# Mutating a minibinder against 7,8-dihydroneopterin aldolase

The target was 7,8-dihydroneopterin aldolase.

Target sequence: MKGTIGLRRLRIDCIVGIHPHEREAVQPLFVDVELDRDFGPAADSESVVDTVDYSEVAAVLSQLAQERRYQLIETFAEEGAALLLERFQGVRAVRMTIAKPQAVPEADAAFVRVERERAT

Starting binder sequence: GSVRYNIYTIDDGKSEEELRKEIEKIIEDNGLPEIELKGVKKVEKFIVITVDVPADVDSEDELKEAKEEVEKLAEAIKKNYEAAIPTPVSLSN

Here is the predicted structure of the unmutated complex.
């Protein structure tokens, strides 16, 4: 059985960026995250399967960004996806988009997108 | 019974053995004798610290106390590392 759960536009206020003014004040990031669950072809209806709590997903990503004070949103996306795969063993793949609205004045937001799949 | 938690922190280049000794010292120095260190392993860019805390799994008060103990450990780890994110894993009867 396959399914995707996730969050749309999770707002995280955090220190992010390399410029001196960015190291002194929080700014918003917006995260879209999708987690694909794959119980495998031999799944029995009586099998115990880890559940994914989207409130925990939000808390983990928010704490990670706020504690790490990332320089690059690419690093946050890579570490966030890896952390979610480690925490939720029933998840096969994680897709994350991190939007940084204040990065480029002429754009609505700069963004990165990553996808991370569980190694077989 | 017990409650199992993982605490995620960022890999700083130390060996798993060095990390285990540091975490054991942090537990001891912060007076957290109920917390049992079950493992320290590197996974990708993270250090995953697995701990068990004794608790009656049917008691909301004991589960709350266990969570508070783990949060104290995470705060202590954060003083020496860039992050410490506790997550519940399982309950055991």
């Amino acid at each position: 059985m396959k399914g995707t759960i996730g969050l749309r536009r999770l707002r995280i206020d955090c220190i992010v960026g390399i410029h001196p003014h960015e190291r002194e004040a929080v700014q918003p990031l917006f995260v879209d995250v999708e987690l694909d669950r794959d119980f495998g072809p031999a799944a029995d209806s009586e099998s115990v399967v880890d559940t994914v709590d989207y409130s925990e997903v939000a808390a983990v990503l928010s704490q990670l960004a706020q504690e790490r004070r990332y320089q690059l949103i690419e690093t946050f996306a890579e570490e966030g996806a890896a952390l979610l795969l480690e925490r939720f063993q029933g998840v096969r793949a994680v897709r994350m988009t991190i939007a940084k609205p204040q990065a480029v004045p002429e754009a609505d937001a700069a963004f990165v997108r990553v996808e991370r799949e569980r190694a077989t | 019974g017990s409650v199992r938690y993982n605490i995620y922190t960022i890999d700083d280049g130390k060996s798993e053995e060095e990390l285990r000794k540091e975490i054991e010292k942090i537990i001891e120095d912060n007076g957290l004798p109920e917390i049992e260190l079950k493992g320290v392993k590197k996974v990708e860019k993270f250090i995953v610290i697995t701990v068990d805390v004794p608790a009656d799994v049917d008691s909301e008060d004991e589960l709350k106390e266990a969570k508070e103990e783990v949060e104290k450990l995470a705060e202590a780890i954060k003083k020496n590392y860039e992050a410490a994110i506790p997550t519940p894993v399982s309950l055991s009867n």

Every structure and outcome here came from computational prediction, and none was measured in an experiment.

## The binder's strands and loops

Against the starting design, Y8H/I10L/A84V/I85M was predicted to give a poorer binder. The mutations exchanged a tyrosine in strand 1 for a smaller, more polar ring and reshaped three nonpolar side chains. Neither design could be placed reliably on the target, so contacts could not explain the decline. The starting design remained the current lead.

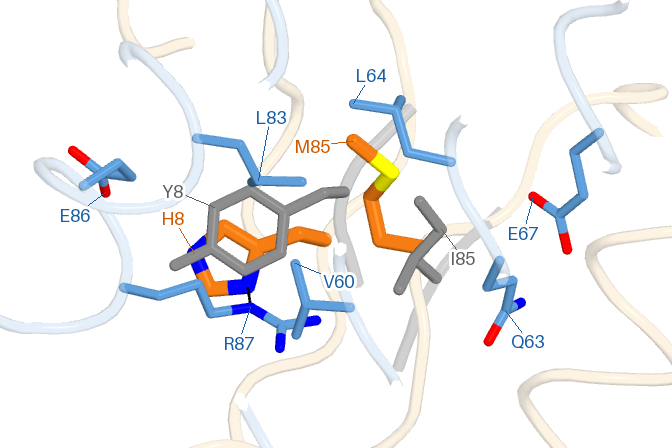
I85M and Y8H are shown with target Val60, Leu64, Leu83 and Arg87, with old side chains in gray, new ones in orange and target residues in blue. Dashes in these pictures mark polar contacts in a single prediction; the text goes by what most predictions agree on, which may be fewer bonds.

The V43M/F46M/K78V form also performed worse than the current lead in the prediction. It put flexible methionines into strands 2 and 3 and removed a positive charge from helix 2. Its position on the target was again uncertain, which left the cause open.

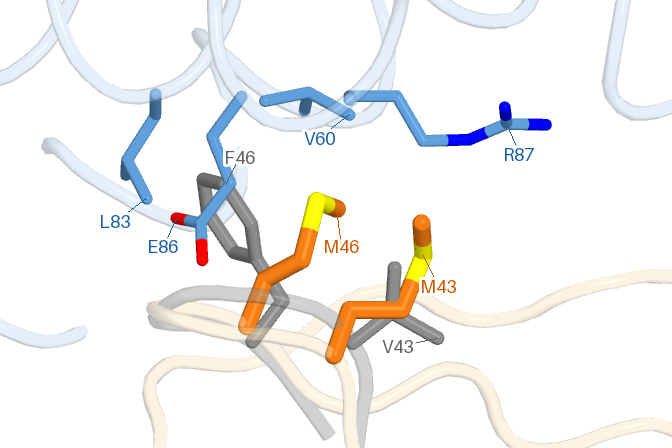
F46M and V43M are shown with target Val60, Leu83, Glu86 and Arg87, the old binder overlaid on the new pose.

The N6K/I10M/V43A/E44D mutant showed greatly improved predicted binding. A well-defined complex emerged, in which binder Met10 lay against target Arg68 and Glu79, binder Ala43 rested on target Glu86, and binder Asp44 formed a salt bridge from its loop to target Arg116. Binder Lys6 had no consistent partner.

Methionine can bend along the carbon stems of charged side chains, and aspartate holds its charge closer to the backbone than glutamate does. Either property may have helped, but no mutation could be credited alone. All four were carried forward in the current lead.

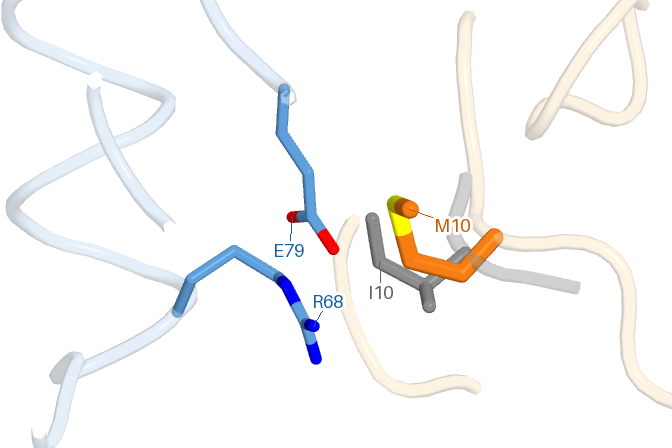
I10M is shown with target Arg68 and Glu79.

The Y8F/K45S/A83L mutant looked like a wash in the prediction and was not kept. Binder Phe8 covered target Leu83, Glu86 and Arg87 as tyrosine had, suggesting that the hydroxyl was dispensable. Binder Leu83 reached target Glu67 as well as Arg68, while binder Ser45 gave up both a contact with target Ala82 and a likely repulsion from target Arg116. Elsewhere, gains such as a salt bridge from binder Lys41 to target Glu86 may have been offset when binder Met10 left target Glu79.

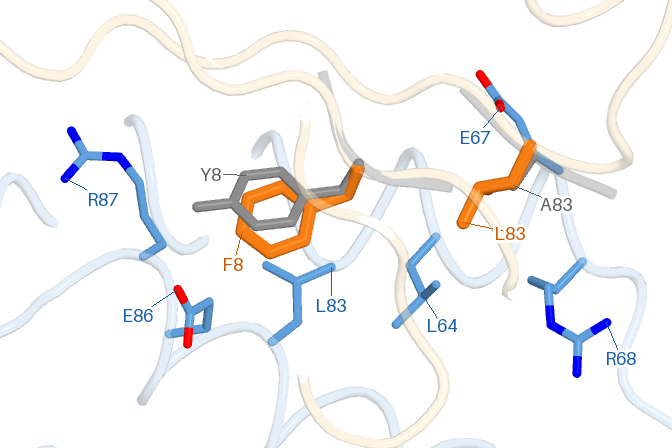
Y8F and A83L are shown with target Glu67, Arg68, Leu83, Glu86 and Arg87.

Against the current lead, M10N/D44F/A83R/A84F was predicted to give a far poorer binder, with no dependable placement. Asparagine lacked the nonpolar reach of binder Met10, and phenylalanine at position 44 could not form a salt bridge with target Arg116. Binder Ala83 had touched target Arg68, so arginine there risked repulsion. Binder Ala84, whose backbone had hydrogen-bonded to target Glu67, also gained a bulky ring. Any of these could have contributed.

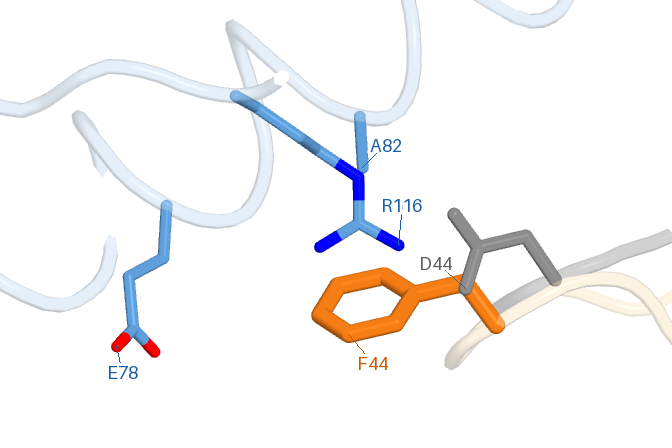
D44F is shown with target Glu78, Ala82 and Arg116.

## Around helix 2 and strand 4

The D58E/K78L/P88M form was computed to perform better than the current lead, and it took over that role with all three mutations. Binder Leu78 still lay against target Glu67, although the lysine's salt bridge was gone. Binder Met88 kept the backbone hydrogen bond to target Arg87 but lost the proline's contact with target Glu56, and binder position 58 had no steady partner in either design. The contacts therefore did not explain the gain. Leucine favors helices and methionine suits a strand better than proline, so the binder's own fold may have benefited.

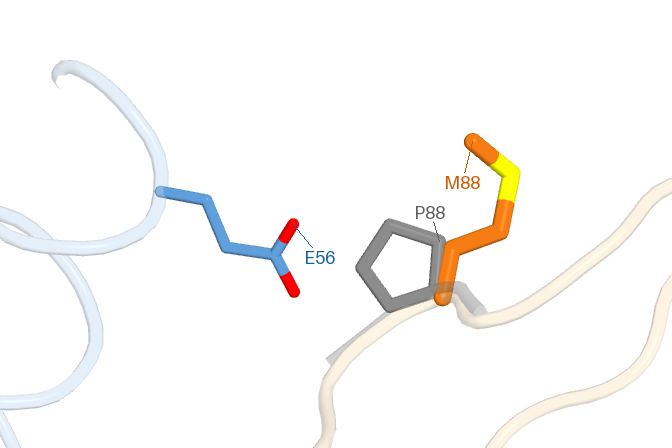
P88M is shown with target Glu56.

The S2A/N80D/S92N mutant showed essentially unchanged predicted binding and was set aside. None of these binder positions, in strand 1, helix 2 and strand 4, engaged the target consistently before or after, which probably explained why even an added charge mattered little.

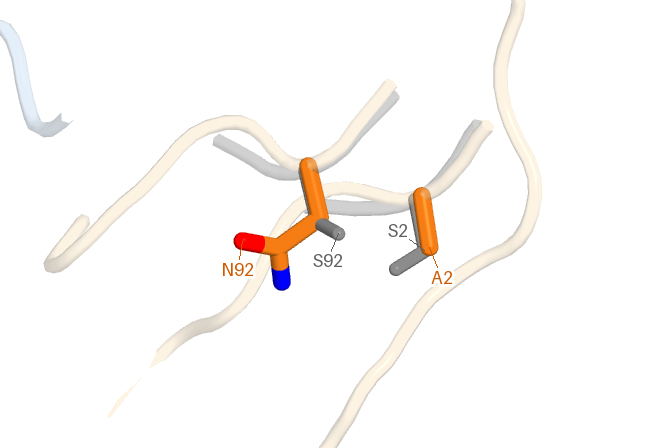
S92N and S2A are shown, with no target residue near enough to draw.

The M10F/I85A/P86V/L91K mutant looked like a large step backward in the prediction, and its docking became uncertain. Binder Ile85 had nestled against Val60, Gln63 and Leu64 on a target helix, a largely nonpolar patch that alanine would cover poorly. A rigid ring might also have fitted target Arg68 and Glu79 less well than binder Met10. Binder Pro86 had only grazed target Gln63 and binder Leu91 had no regular partner, though either could have mattered to the fold.

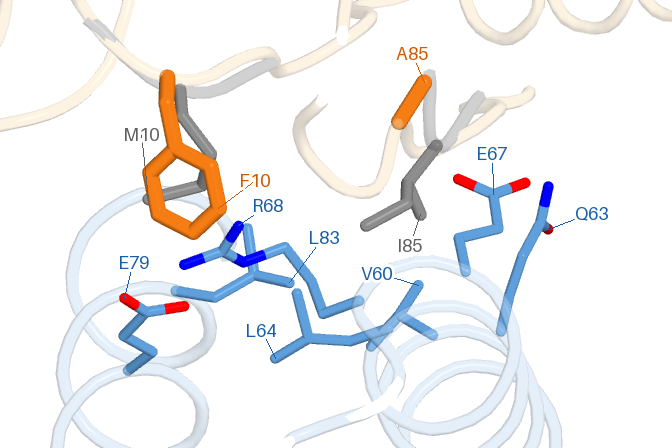
I85A and M10F are overlaid on the earlier pose with target Val60, Gln63, Leu64, Arg68 and Glu79.

Against the current lead, G39D/K41R/S90G was predicted to leave binding about the same, and it was not adopted. Binder positions 39 and 41 in strand 2 made no lasting contact in either form, and binder Gly90 merely brushed target Val49. These positions appeared peripheral.

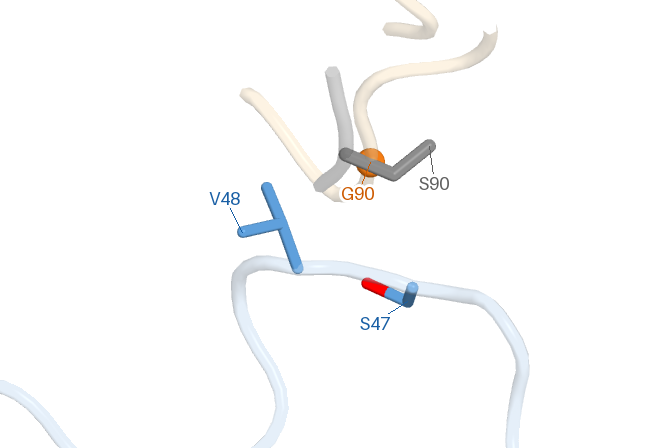
S90G is shown with target Ser47 and Val48.

## The surfaces facing target Glu67, Glu86 and Arg116

The D44A/F46L/A84V/I85V form performed far worse than the current lead in the prediction and had no clear binding arrangement. Alanine removed the charge that had paired with target Arg116. Binder Phe46, which had lain on target Ala82 and Leu83, became smaller, as did binder Ile85. Valine added branching at binder position 84, whose backbone had hydrogen-bonded to target Gln63 and Glu67. Several modest changes in shape may have compounded the loss of the salt bridge.

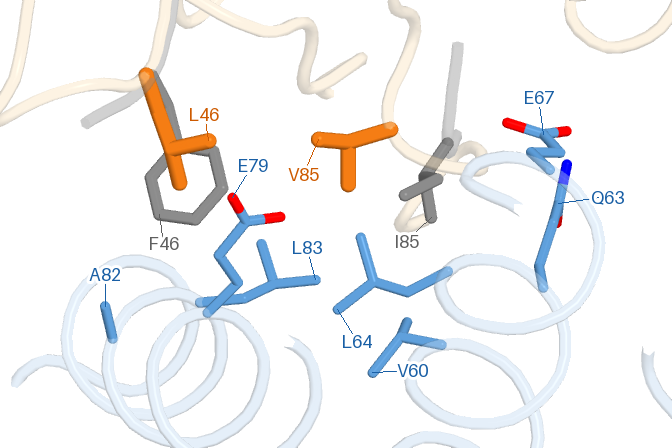
I85V and F46L are overlaid on the earlier pose with target Val60, Gln63, Leu64, Ala82 and Leu83.

The A43K/D44N/L78F/V89A mutant showed reduced predicted binding. Binder Lys43 gained a salt bridge to target Glu86, and binder Phe78 maintained contact with target Glu67. However, the binder's neutral Asn44 only skimmed target Ala82 and Arg116, its Ala89 lost the valine's contact with target Arg87, and its Lys45 no longer rested on target Ala82. The new salt bridge apparently could not make up for losing the old one together with this packing.

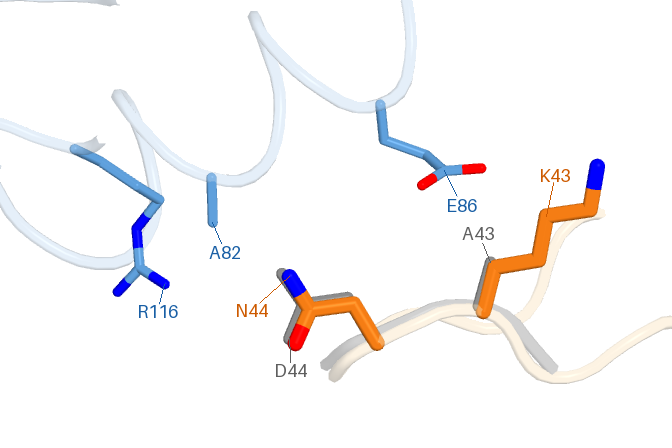
D44N and A43K are shown with target Ala82, Glu86 and Arg116.

As modelled, the Y8Q/L78R/E82W/M88G mutant looked like a major setback, with no reliable complex. Glutamine removed the binder ring that had spanned target Leu83, Glu86 and Arg87, and tryptophan removed the charge pairing binder Glu82 with target Arg68. Glycine may have loosened strand 4 where its backbone bonded to target Arg87. Any attraction between binder Arg78 and target Glu67 was evidently too little to compensate.

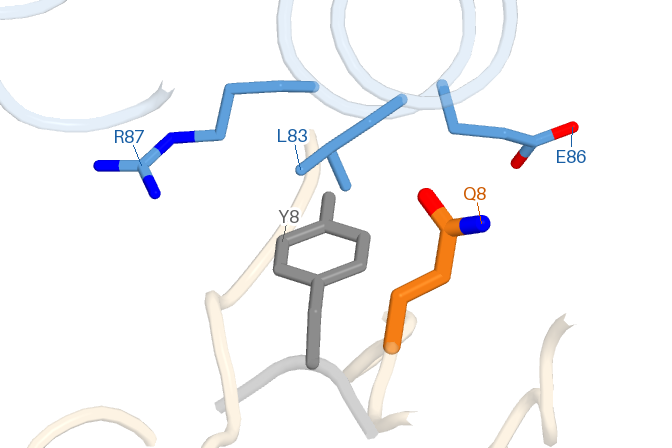
Y8Q is shown with target Leu83, Glu86 and Arg87.

Against the current lead, Y8F/L78K/A83G/M88F was predicted to give a poorer binder. Binder Phe8 and Phe88 preserved the earlier contacts, and binder Lys78 restored the salt bridge to target Glu67. Binder Gly83, however, lost the alanine's contact with target Arg68. The backbone bond from binder Ala84 to target Gln63 also disappeared, as did the contact between binder Lys45 and target Ala82. Since Y8F had been tolerated in another combination, a loop loosened by glycine was a plausible cause, though not an isolated one.

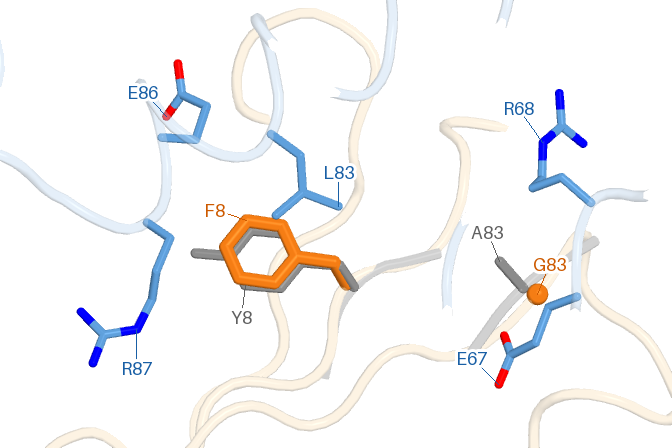
Y8F and A83G are shown with target Glu67, Arg68, Leu83, Glu86 and Arg87.

## Along the target's helices

The L78R/I85P/T87Q form was computed to perform far worse than the current lead and lacked a settled position. Proline took away the side chain that had covered target Val60, Gln63 and Leu64, and it may have distorted strand 4. Binder Thr87 had both touched and hydrogen-bonded to target Arg87, a geometry that the longer glutamine might not reproduce. The effect of binder Arg78 could not be separated from these changes.

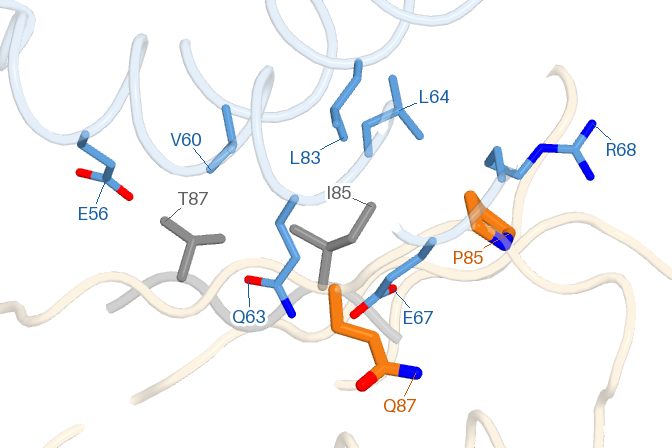
I85P and T87Q are overlaid on the earlier pose with target Glu56, Val60, Gln63 and Leu64.

The M10R/L78F/T87I/V89R mutant showed sharply reduced predicted binding and could not be placed with confidence. Binder Met10 and Val89 had lain against target Arg68 and Arg87, respectively, so both new arginines risked meeting a like charge. Isoleucine also lacked the hydroxyl of binder Thr87. Binder Phe78 had been compatible with a defined complex earlier, making it a less likely cause.

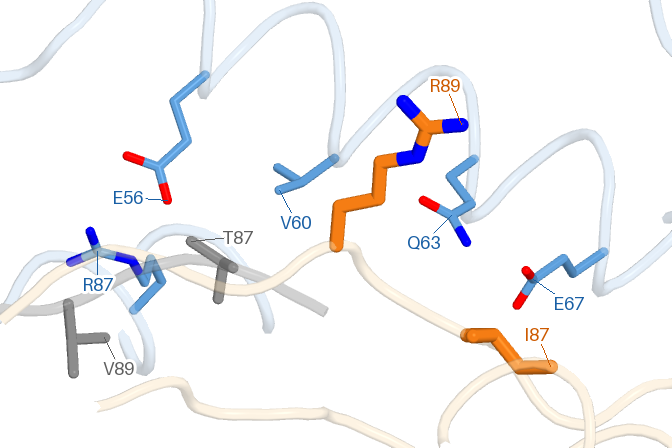
T87I and V89R are overlaid on the earlier pose with target Glu56, Val60, Gln63 and Arg87.

The Y8I/D44E/F46M/A84S mutant looked like a long step backward in the prediction, leaving its orientation unresolved. Both binder rings that had met target Leu83 were gone, and serine added polarity beside the backbone bonds to target Gln63 and Glu67. Glutamate kept the charge at binder position 44, but its extra length may have suited target Arg116 less well.

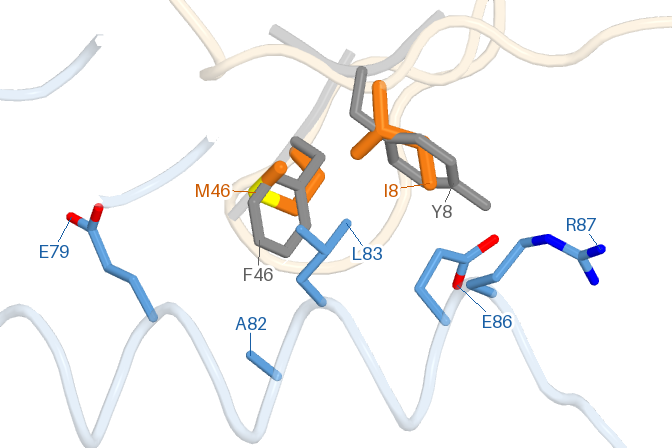
Y8I and F46M are overlaid on the earlier pose with target Ala82, Leu83, Glu86 and Arg87.

Against the current lead, Y8F/I85A/V89K was predicted to give a much poorer binder, again without a trustworthy placement. Binder Phe8 had preserved the tyrosine's contacts in earlier mutants, so suspicion fell on the other mutations. Binder Ala85 probably left target Val60 and Leu64 poorly covered, and binder Lys89 put a positive charge where valine had touched target Arg87.

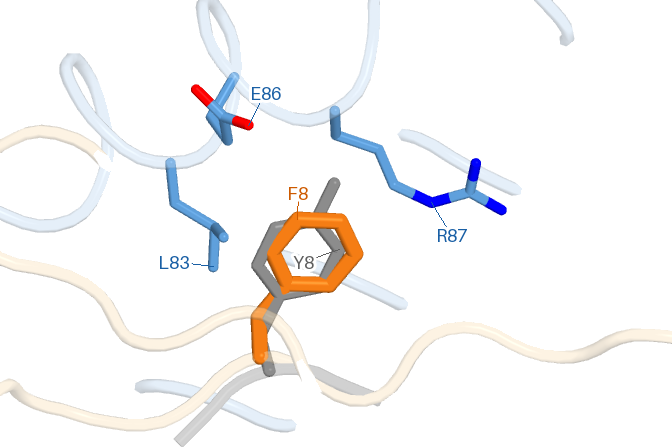
Y8F is shown with target Leu83, Glu86 and Arg87.

The K45V/V48I/L78W/A83F form performed far worse than the current lead in the prediction and yielded no convincing complex. Large rings at binder positions 78 and 83 may together have crowded target Glu67 and Arg68, although binder Phe78 and Leu83 had each fitted in separate mutants. Binder Val48 had only grazed target Glu86. Removing the charge of binder Lys45 near target Arg116 did not rescue the combination.

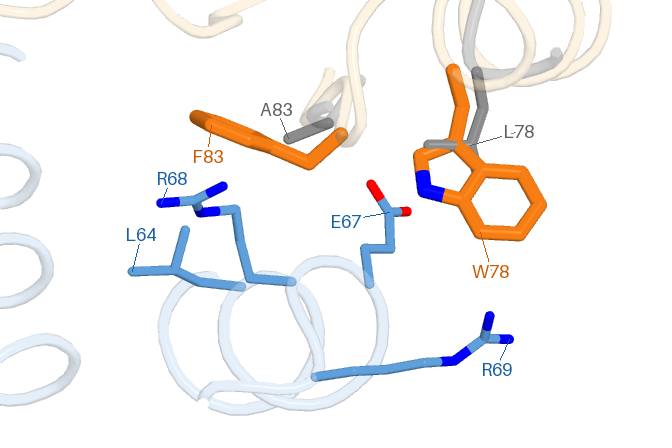
A83F and L78W are shown with target Leu64, Glu67, Arg68 and Arg69.

## The whole interface

The best design was the starting binder with N6K/I10M/V43A/E44D and D58E/K78L/P88M. It was predicted to bind far better than the start, through a confidently modelled interface.

Final binder sequence: GSVRYKIYTMDDGKSEEELRKEIEKIIEDNGLPEIELKGVKKADKFIVITVDVPADVESEDELKEAKEEVEKLAEAILKNYEAAIPTMVSLSN

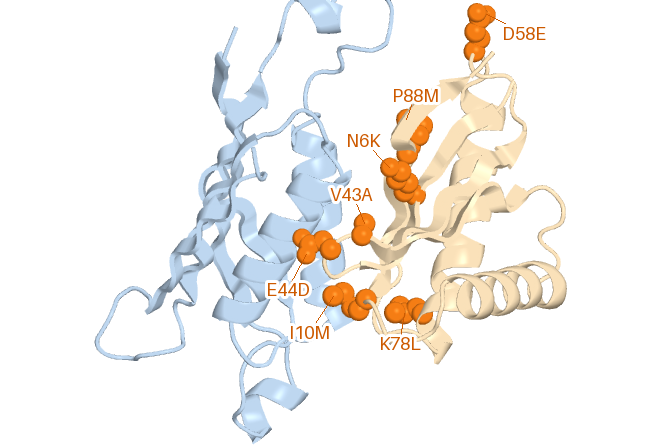
The final complex is shown with the target in pale blue, the binder in pale orange and side chains that differ from the start as orange spheres.

Because mutations always came in groups, the preferences at single positions remained inferences. The predictions favored nonpolar cover for the target's helices: binder Ile85 on target Val60, Gln63 and Leu64, a binder tyrosine or phenylalanine at position 8 over target Leu83, Glu86 and Arg87, and binder Phe46 on target Ala82 and Leu83. They also favored the binder's flexible Met10 beside target Arg68 and Glu79.

Around this packing, they favored short, acidic Asp44 on the binder opposite target Arg116, and binder Glu82 opposite target Arg68. The binder's Thr87, Val89 and position 88 backbone engaged target Arg87, while the backbone of its small Ala84 met target Gln63 and Glu67. Binder Ala43, Leu78 and Ala83 supplied further nonpolar contact.

The predictions disfavored combinations that replaced binder Ile85, Met10 or Asp44, removed the rings at positions 8 and 46, put glycine at 83 or 88, or loaded both 78 and 83 with large rings. A positive charge at binder position 89, facing target Arg87, also accompanied large predicted losses. Mutants that added a salt bridge while giving up existing contacts brought no predicted gain.